The target is an AraC-like DNA-binding protein from Alcaligenaceae, possibly a single domain of it. The binder is a 64-residue miniprotein.

Target: MLGQPHNYREALLHNAPTPQPAYITRAQDYIAEHCGQPITINDIAAHAAISVRSLHAGFQHYHGTTPMAYLKLVRLQRVREELLRARASNTQTSVTQVALDWGFSHFGHFSNAYRRQFNELPSQTLRG

Starting binder: QSEEEDLKEYLRLYRITSFLEFLLKNFGGLMSKKEYLEIDRAYWKNMEKKDAVEDKMIRRWRNR

Folding the sequences together gives this model.
């Protein structure tokens, strides 16, 4: 299956920042700060000072995604960053423990999501 | 025949990775650090193999 047409986020990757409501920024900041914890959609919406329904609508409108899918993306990025640091420092590292540390509890689902996002398995990232 | 062999290998790897995941999740706290790393390495090595077999099966299906 070929990739879907990209949403507005793809344009952001090539050029200037796109304006978005403050509650989206607050939600993204909360996710970035707390992604290693078992946060819920209710936690995110409360921090953003908006209803869950409006948060979903906003993420869909401005980014073509959901708040929990965004959380998952941030978590995947943090796993990758940690694996790259471990590789650079030759630190003996458990991929499974890194995934657990960032909130992934189903290693098969994690593996598939990681591969989809980065086009390699996390063990391949660690090994180089 | 090759399709049957790939499916058989995929299922074998699926069972191995499921068992190793079970060990890591349920017995990881009872293992030494060395044991945990060995099982973790085995898990991801077999995940790489399973992924490669799955990719081969998907490519074959798409080329029909």
């Amino acid at each position: 299956m070929l990739g879907q047409p990209h949403n507005y986020r793809e344009a952001l990757l090539h050029n200037a920042p796109t304006p978005q409501p403050a509650y989206i920024t607050r939600a993204q900041d909360y996710i970035a700060e707390h992604c290693g914890q078992p946060i819920t959609i209710n936690d995110i919406a409360a921090h953003a000072a908006i209803s869950v329904r409006s948060l979903h609508a906003g993420f869909q409108h401005y980014h073509g995604t959901t708040p929990m899918a965004y959380l998952k993306l941030v978590r995947l990025q943090r796993v990758r960053e940690e694996l790259l640091r471990a590789r650079a420092s030759n630190t003996q590292t458990s991929v499974t423990q890194v995934a657990l540390d960032w909130g992934f509890s189903h290693f098969g689902h994690f593996s598939n999501a990681y591969r989809r996002q980065f086009n390699e398995l996390p063990s391949q990232t660690l090994r180089g | 025949q090759s399709e049957e062999e790939d499916l058989k290998e995929y299922l074998r790897l699926y069972r191995i990775t499921s068992f190793l995941e079970f060990l890591l999740k349920n017995f990881g706290g009872l293992m030494s650090k060395k044991e945990y790393l060995e099982i973790d390495r085995a898990y991801w090595k077999n995940m790489e193999k399973k992924d490669a077999v799955e990719d081969k099966m998907i490519r074959r299906w798409r080329n029909r």

The site runs from the target's Q92 to R127, mixing polar residues, hydrophobic ones such as F107 and L121, and the positively charged R115 and R127. All structures and outcomes here are computed, with no affinity measured. Each variant is compared with the parent, the best design so far.

What does E21->F + W44->Q do? In the binder's first helix, E21 lies against target F107 and hydrogen-bonds to its backbone. In the second, W44 contacts target V95, F110, S111, P122 and S123 and hydrogen-bonds to T96.

Result: The modelled interface deteriorates sharply, leaving no reliable pose. Glutamine probably cannot fill the tryptophan's space, and phenylalanine's side chain cannot hydrogen-bond.

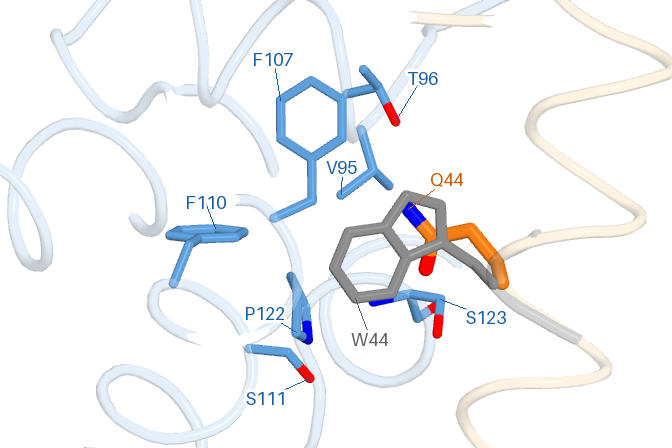
W44->Q on the parent's pose near V95, F110 and P122, with the old side chain gray, the new orange and target residues blue. These views use one predicted model apiece and draw its polar contacts as dashes; the text counts only contacts that most of the models share.

How does Y36->F + Y43->D fare? These second-helix tyrosines rest on target S94 and F107, respectively.

Result: It scores below the parent. The binder docks differently, with F36 making no lasting contact and D43 hydrogen-bonding to target H109. Aspartate is probably a poor neighbour for F107's ring.

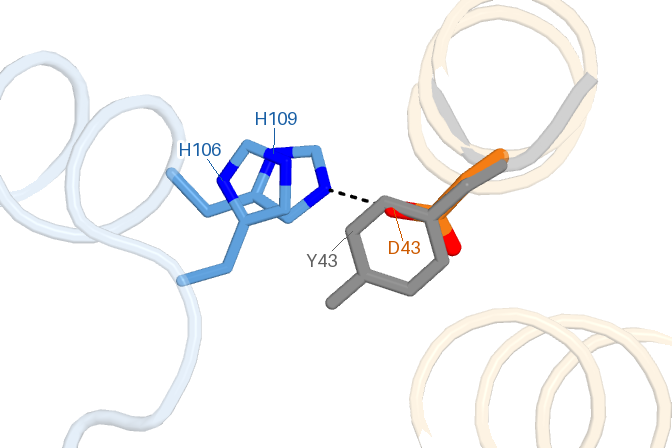
Y43->D near target H106 and H109, with the parent laid onto the variant's pose.

What about K25->V + M47->R? The binder's K25 lies on target F107, while M47 grazes G108, S111 and L121.

Result: Predicted binding is much weaker, and the placement is uncertain. Valine may be too short to reach F107, and arginine may suit the greasy L121 poorly.

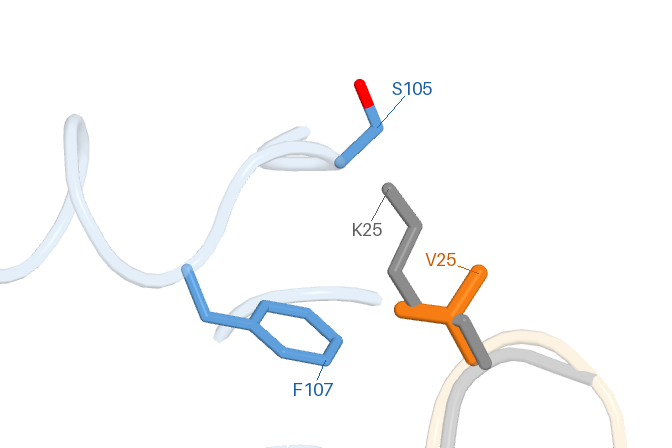
K25->V on the parent's pose, beside target S105 and F107.

What follows from E48->H + D55->F? The binder's E48 contacts target L121 and Q124, hydrogen-bonds to S123 and forms a salt bridge with R127. D55 pairs with R115.

Result: The predicted effect is strongly negative, with no dependable pose. Removing the acidic partners of both arginines is a likely cause.

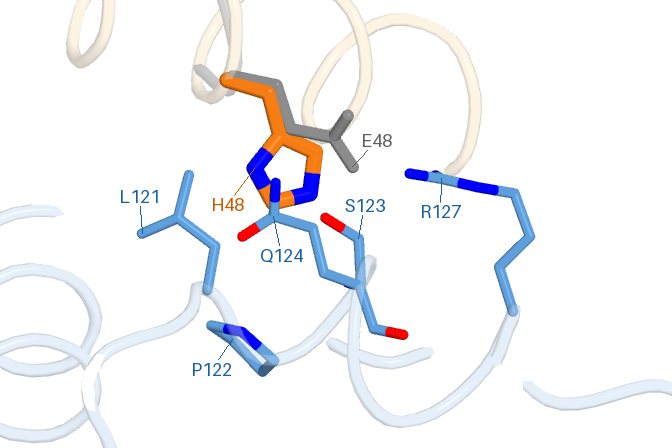
E48->H on the parent's pose, near target S123 and R127.

Where does Y36->R + Y43->H + M47->F lead? The tyrosines sit on target S94 and F107, and the methionine brushes G108, S111 and L121.

Result: The variant scores far below the parent and cannot be docked convincingly. Histidine may cover F107 less well, or phenylalanine may crowd the interface.

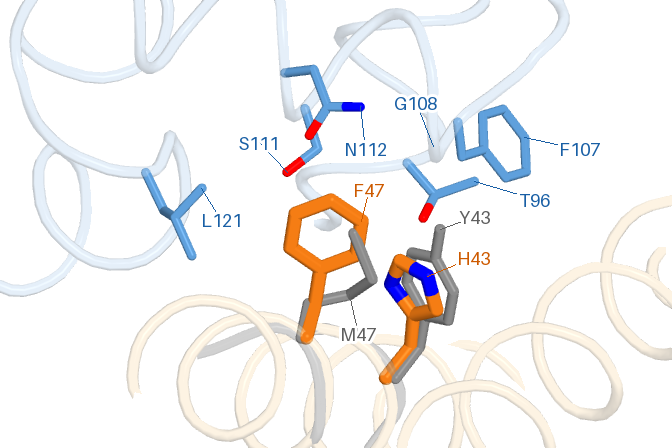
M47->F + Y43->H on the parent's pose, near target F107, S111 and L121.

What happens with L37->F + Y43->M? The binder's L37 touches the target loop at Q92 and S94, and Y43 touches F107.

Result: The modelled interface improves, making this the new parent. F37 reaches T93 as well, M43 keeps the F107 contact, and binder M47 now joins it there. The ring plausibly covers more of the loop while flexible methionine fits around F107, though their contributions cannot be separated.

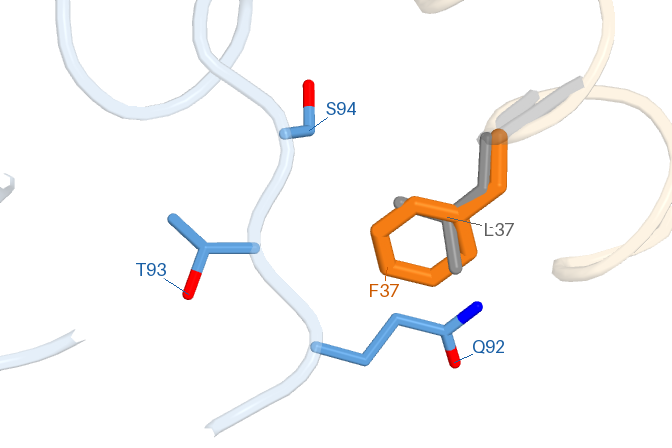
L37->F beside target Q92, T93 and S94.

How does E21->D + E48->M compare? E21 bonds to target F107's backbone, and E48 to S123 and R127.

Result: The pair is predicted to diminish binding greatly, and no trustworthy pose emerges. Aspartate may fall short of the backbone, while methionine has no charge to offer R127.

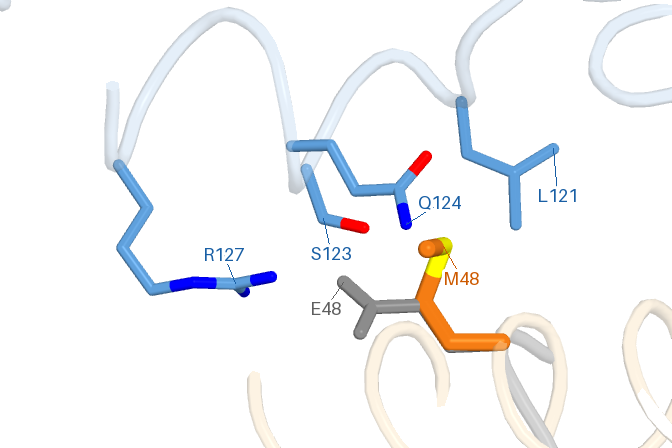
E48->M on the parent's pose, near target L121, S123 and R127.

And E21->Q + E48->H + E54->R? The first two glutamates engage target F107 and S123/R127, while E54 only skims R115.

Result: Predicted binding is far weaker, with the pose unresolved. Replacing three acids makes the binder more positive, which probably suits the target's arginines badly.

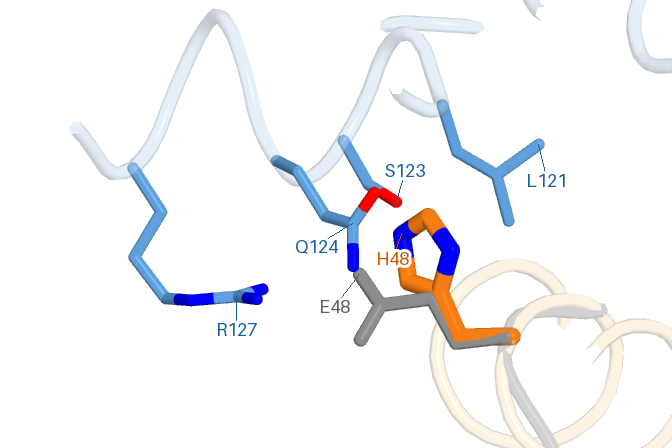
E48->H on the parent's pose, among target L121, S123, Q124 and R127.

What comes of L24->I + E48->D? L24, in the first helix, leans on target T96, and E48 pairs with R127.

Result: The predicted effect is negative. In an altered pose, I24 has no stable contact and D48 merely brushes target H109. Both changes preserve the chemistry, suggesting that shape or reach matters too.

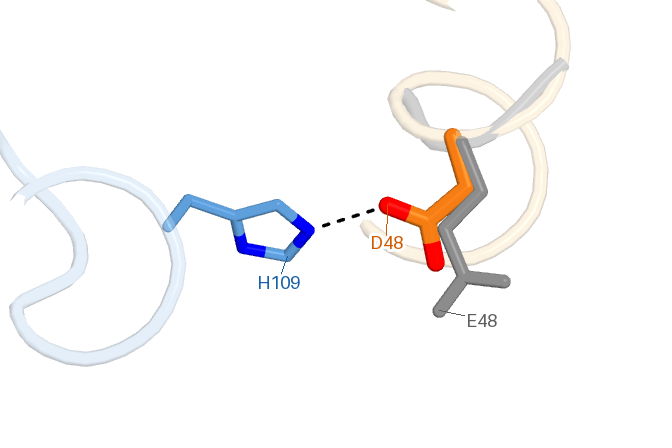
E48->D near target H109, with the parent laid onto the variant's pose.

What does M47->V + D51->T bring? M47 now rests on target F107, while D51 contacts L121 and forms a salt bridge with R115.

Result: The variant scores above the parent and replaces it. V47 sits against L121, and T51 touches both L121 and R115 without the salt bridge. Elsewhere, binder D55 pairs with R115 and Y36 hydrogen-bonds to target Q97. Compact, branched side chains may fit L121 well while D55 supplies the charge.

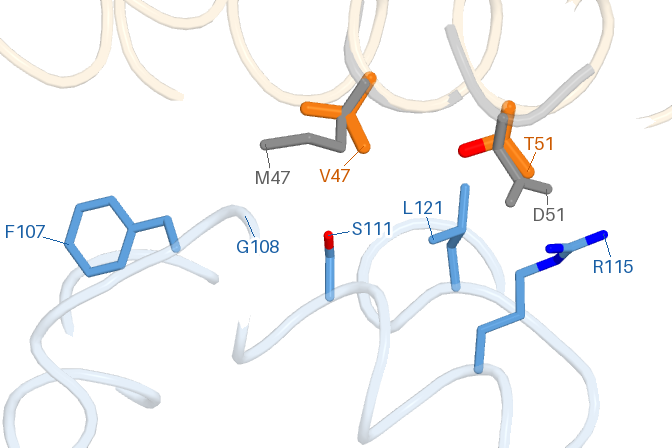
D51->T + M47->V near target F107, R115 and L121.

How about T17->M + F27->I + K34->E? None of these binder residues, two in the first helix and one in the second, consistently touches the target.

Result: Predicted binding is stronger, and all three changes carry forward. M17 reaches target G108, where the absence of a side chain may leave room for methionine. I27 and E34 still make no regular contact, so any contribution from them is unexplained.

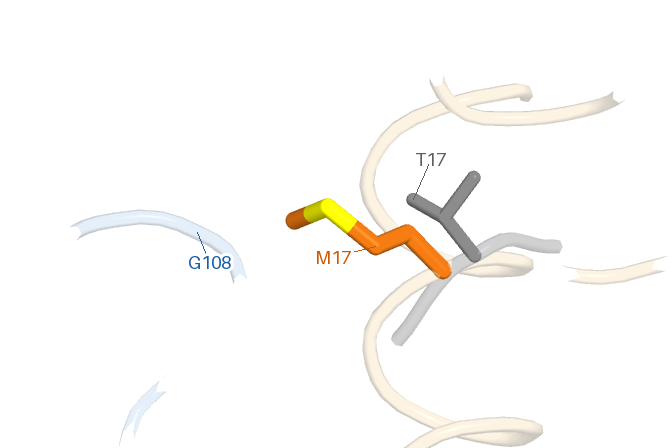
T17->M beside target G108.

What is the effect of L24->M + E48->M? L24 touches target T96, while E48 contacts L121 and bonds to S123 and R127.

Result: The modelled interface deteriorates severely, with no credible docking. Methionine could preserve hydrophobic contact at either position, but losing E48's polar bonds is probably costly.

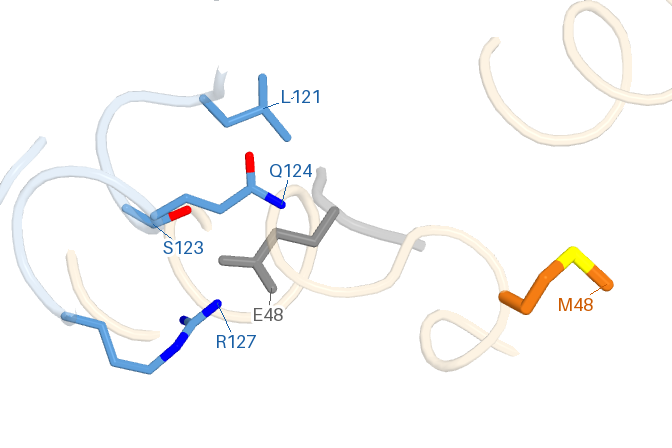
E48->M on the parent's pose, facing target S123, Q124 and R127.

How does E21->L + R41->M turn out? E21 meets target F107 through both packing and a backbone hydrogen bond, and R41 grazes Q92.

Result: It scores far below the parent. L21 still touches F107 but lacks the bond, and M41 has no persistent contact. The binder's M17, L24 and K25 lose their links to G108, T96 and S105, although V47 gains F107. E21's bond may hold the first helix in place.

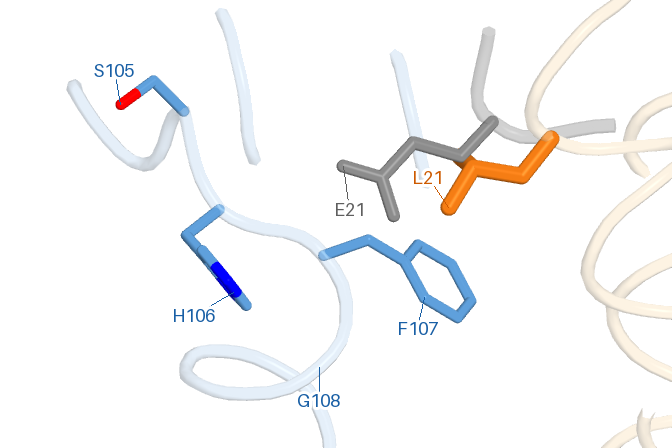
E21->L near target S105, H106, F107 and G108.

What about K25->H + E48->A? K25 lies on target F107 and hydrogen-bonds to the backbone of S105. E48 engages L121, S123 and R127.

Result: These changes are predicted to diminish binding. H25 keeps lysine's interactions and also rests on S105, but A48 only skims L121, and binder T51 loses touch with that leucine. The missing bonds to S123 and R127 seem the likelier cause.

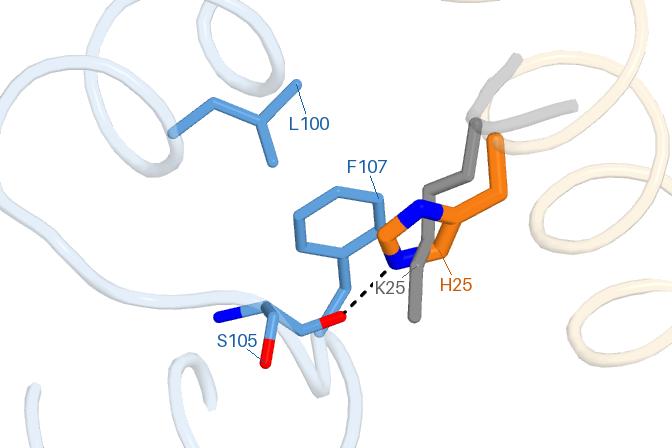
K25->H beside target L100, S105 and F107.

What does K25->Q + T51->W do? K25 engages target S105 and F107, and T51 sits against R115 and L121.

Result: The predicted effect is strongly negative. Q25 retains F107 but loses the S105 bond. W51 adds Q124 to its contacts, as does binder E48, and E54 takes over R115 from D55. Meanwhile, M17 leaves G108 and Y36 loses its Q97 bond. The bulky tryptophan may nudge the binder out of position.

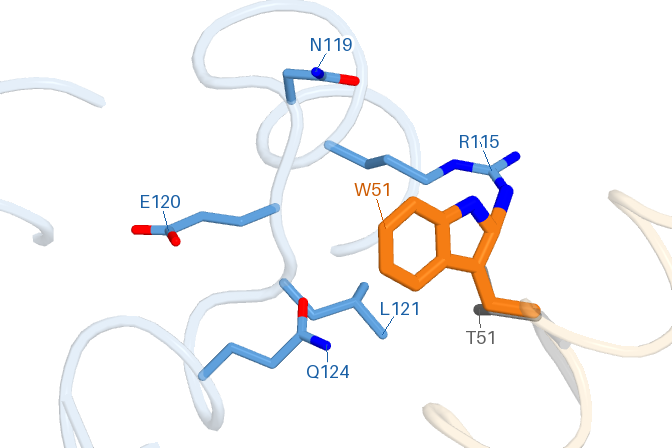
T51->W near target R115, L121 and Q124.

How does D40->E + V47->A + D55->E fare? The binder's D40 hydrogen-bonds to target S94 and T96 and to the backbone of V95 and T96. V47 touches L121, and D55 pairs with R115.

Result: Predicted binding is much weaker, without a reliable pose. The charges are unchanged, so the longer E40 may disrupt a closely fitted bond network, though the other changes could also contribute.

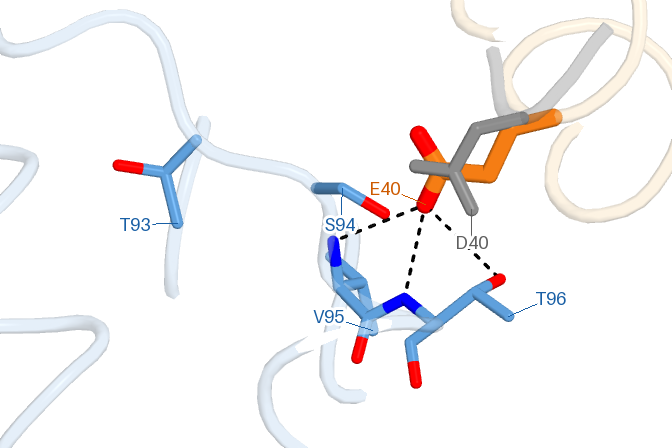
D40->E beside target T93, S94, V95 and T96.

The best design carries T17->M + F27->I + K34->E + L37->F + Y43->M + M47->V + D51->T. It scores far above the start, and its interface is predicted with confidence.

Best design: QSEEEDLKEYLRLYRIMSFLEFLLKNIGGLMSKEEYFEIDRAMWKNVEKKTAVEDKMIRRWRNR

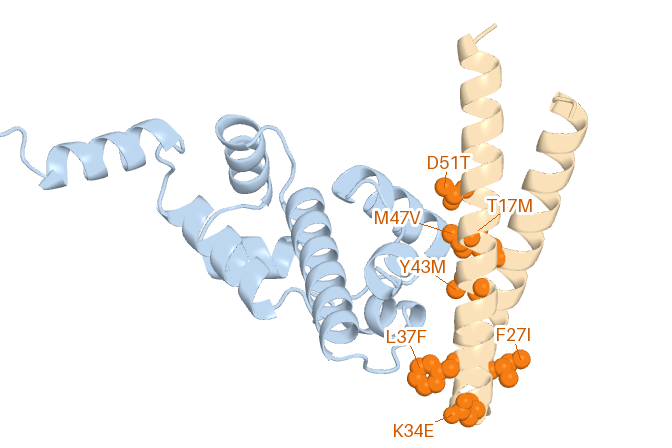
The whole complex, with the target pale blue, the binder pale orange and side chains that differ from the start as orange spheres.

What does this target want from a binder? Every variant combines changes, so preferences at single positions are inferences. The predictions favor a hydrophobic centre, with binder W44 against target V95, F110 and P122, M43 on F107, and compact V47 and T51 on L121. Around it, they favor aromatic F37 and Y36 on the Q92 to S94 loop, L24 on T96, and M17 reaching G108.

They also favor polar side chains of the right length: E21 for F107's backbone, K25 for S105's backbone, D40 for S94 to T96, E48 for S123 and R127, and D55 for R115. The predictions argue against shrinking W44, putting a charged or strongly polar group at 43, or adding bulk at 47 or 51. Most consistently, they disfavor replacing E21 or E48, since every variant that does so scores below its parent, even when the charge is kept.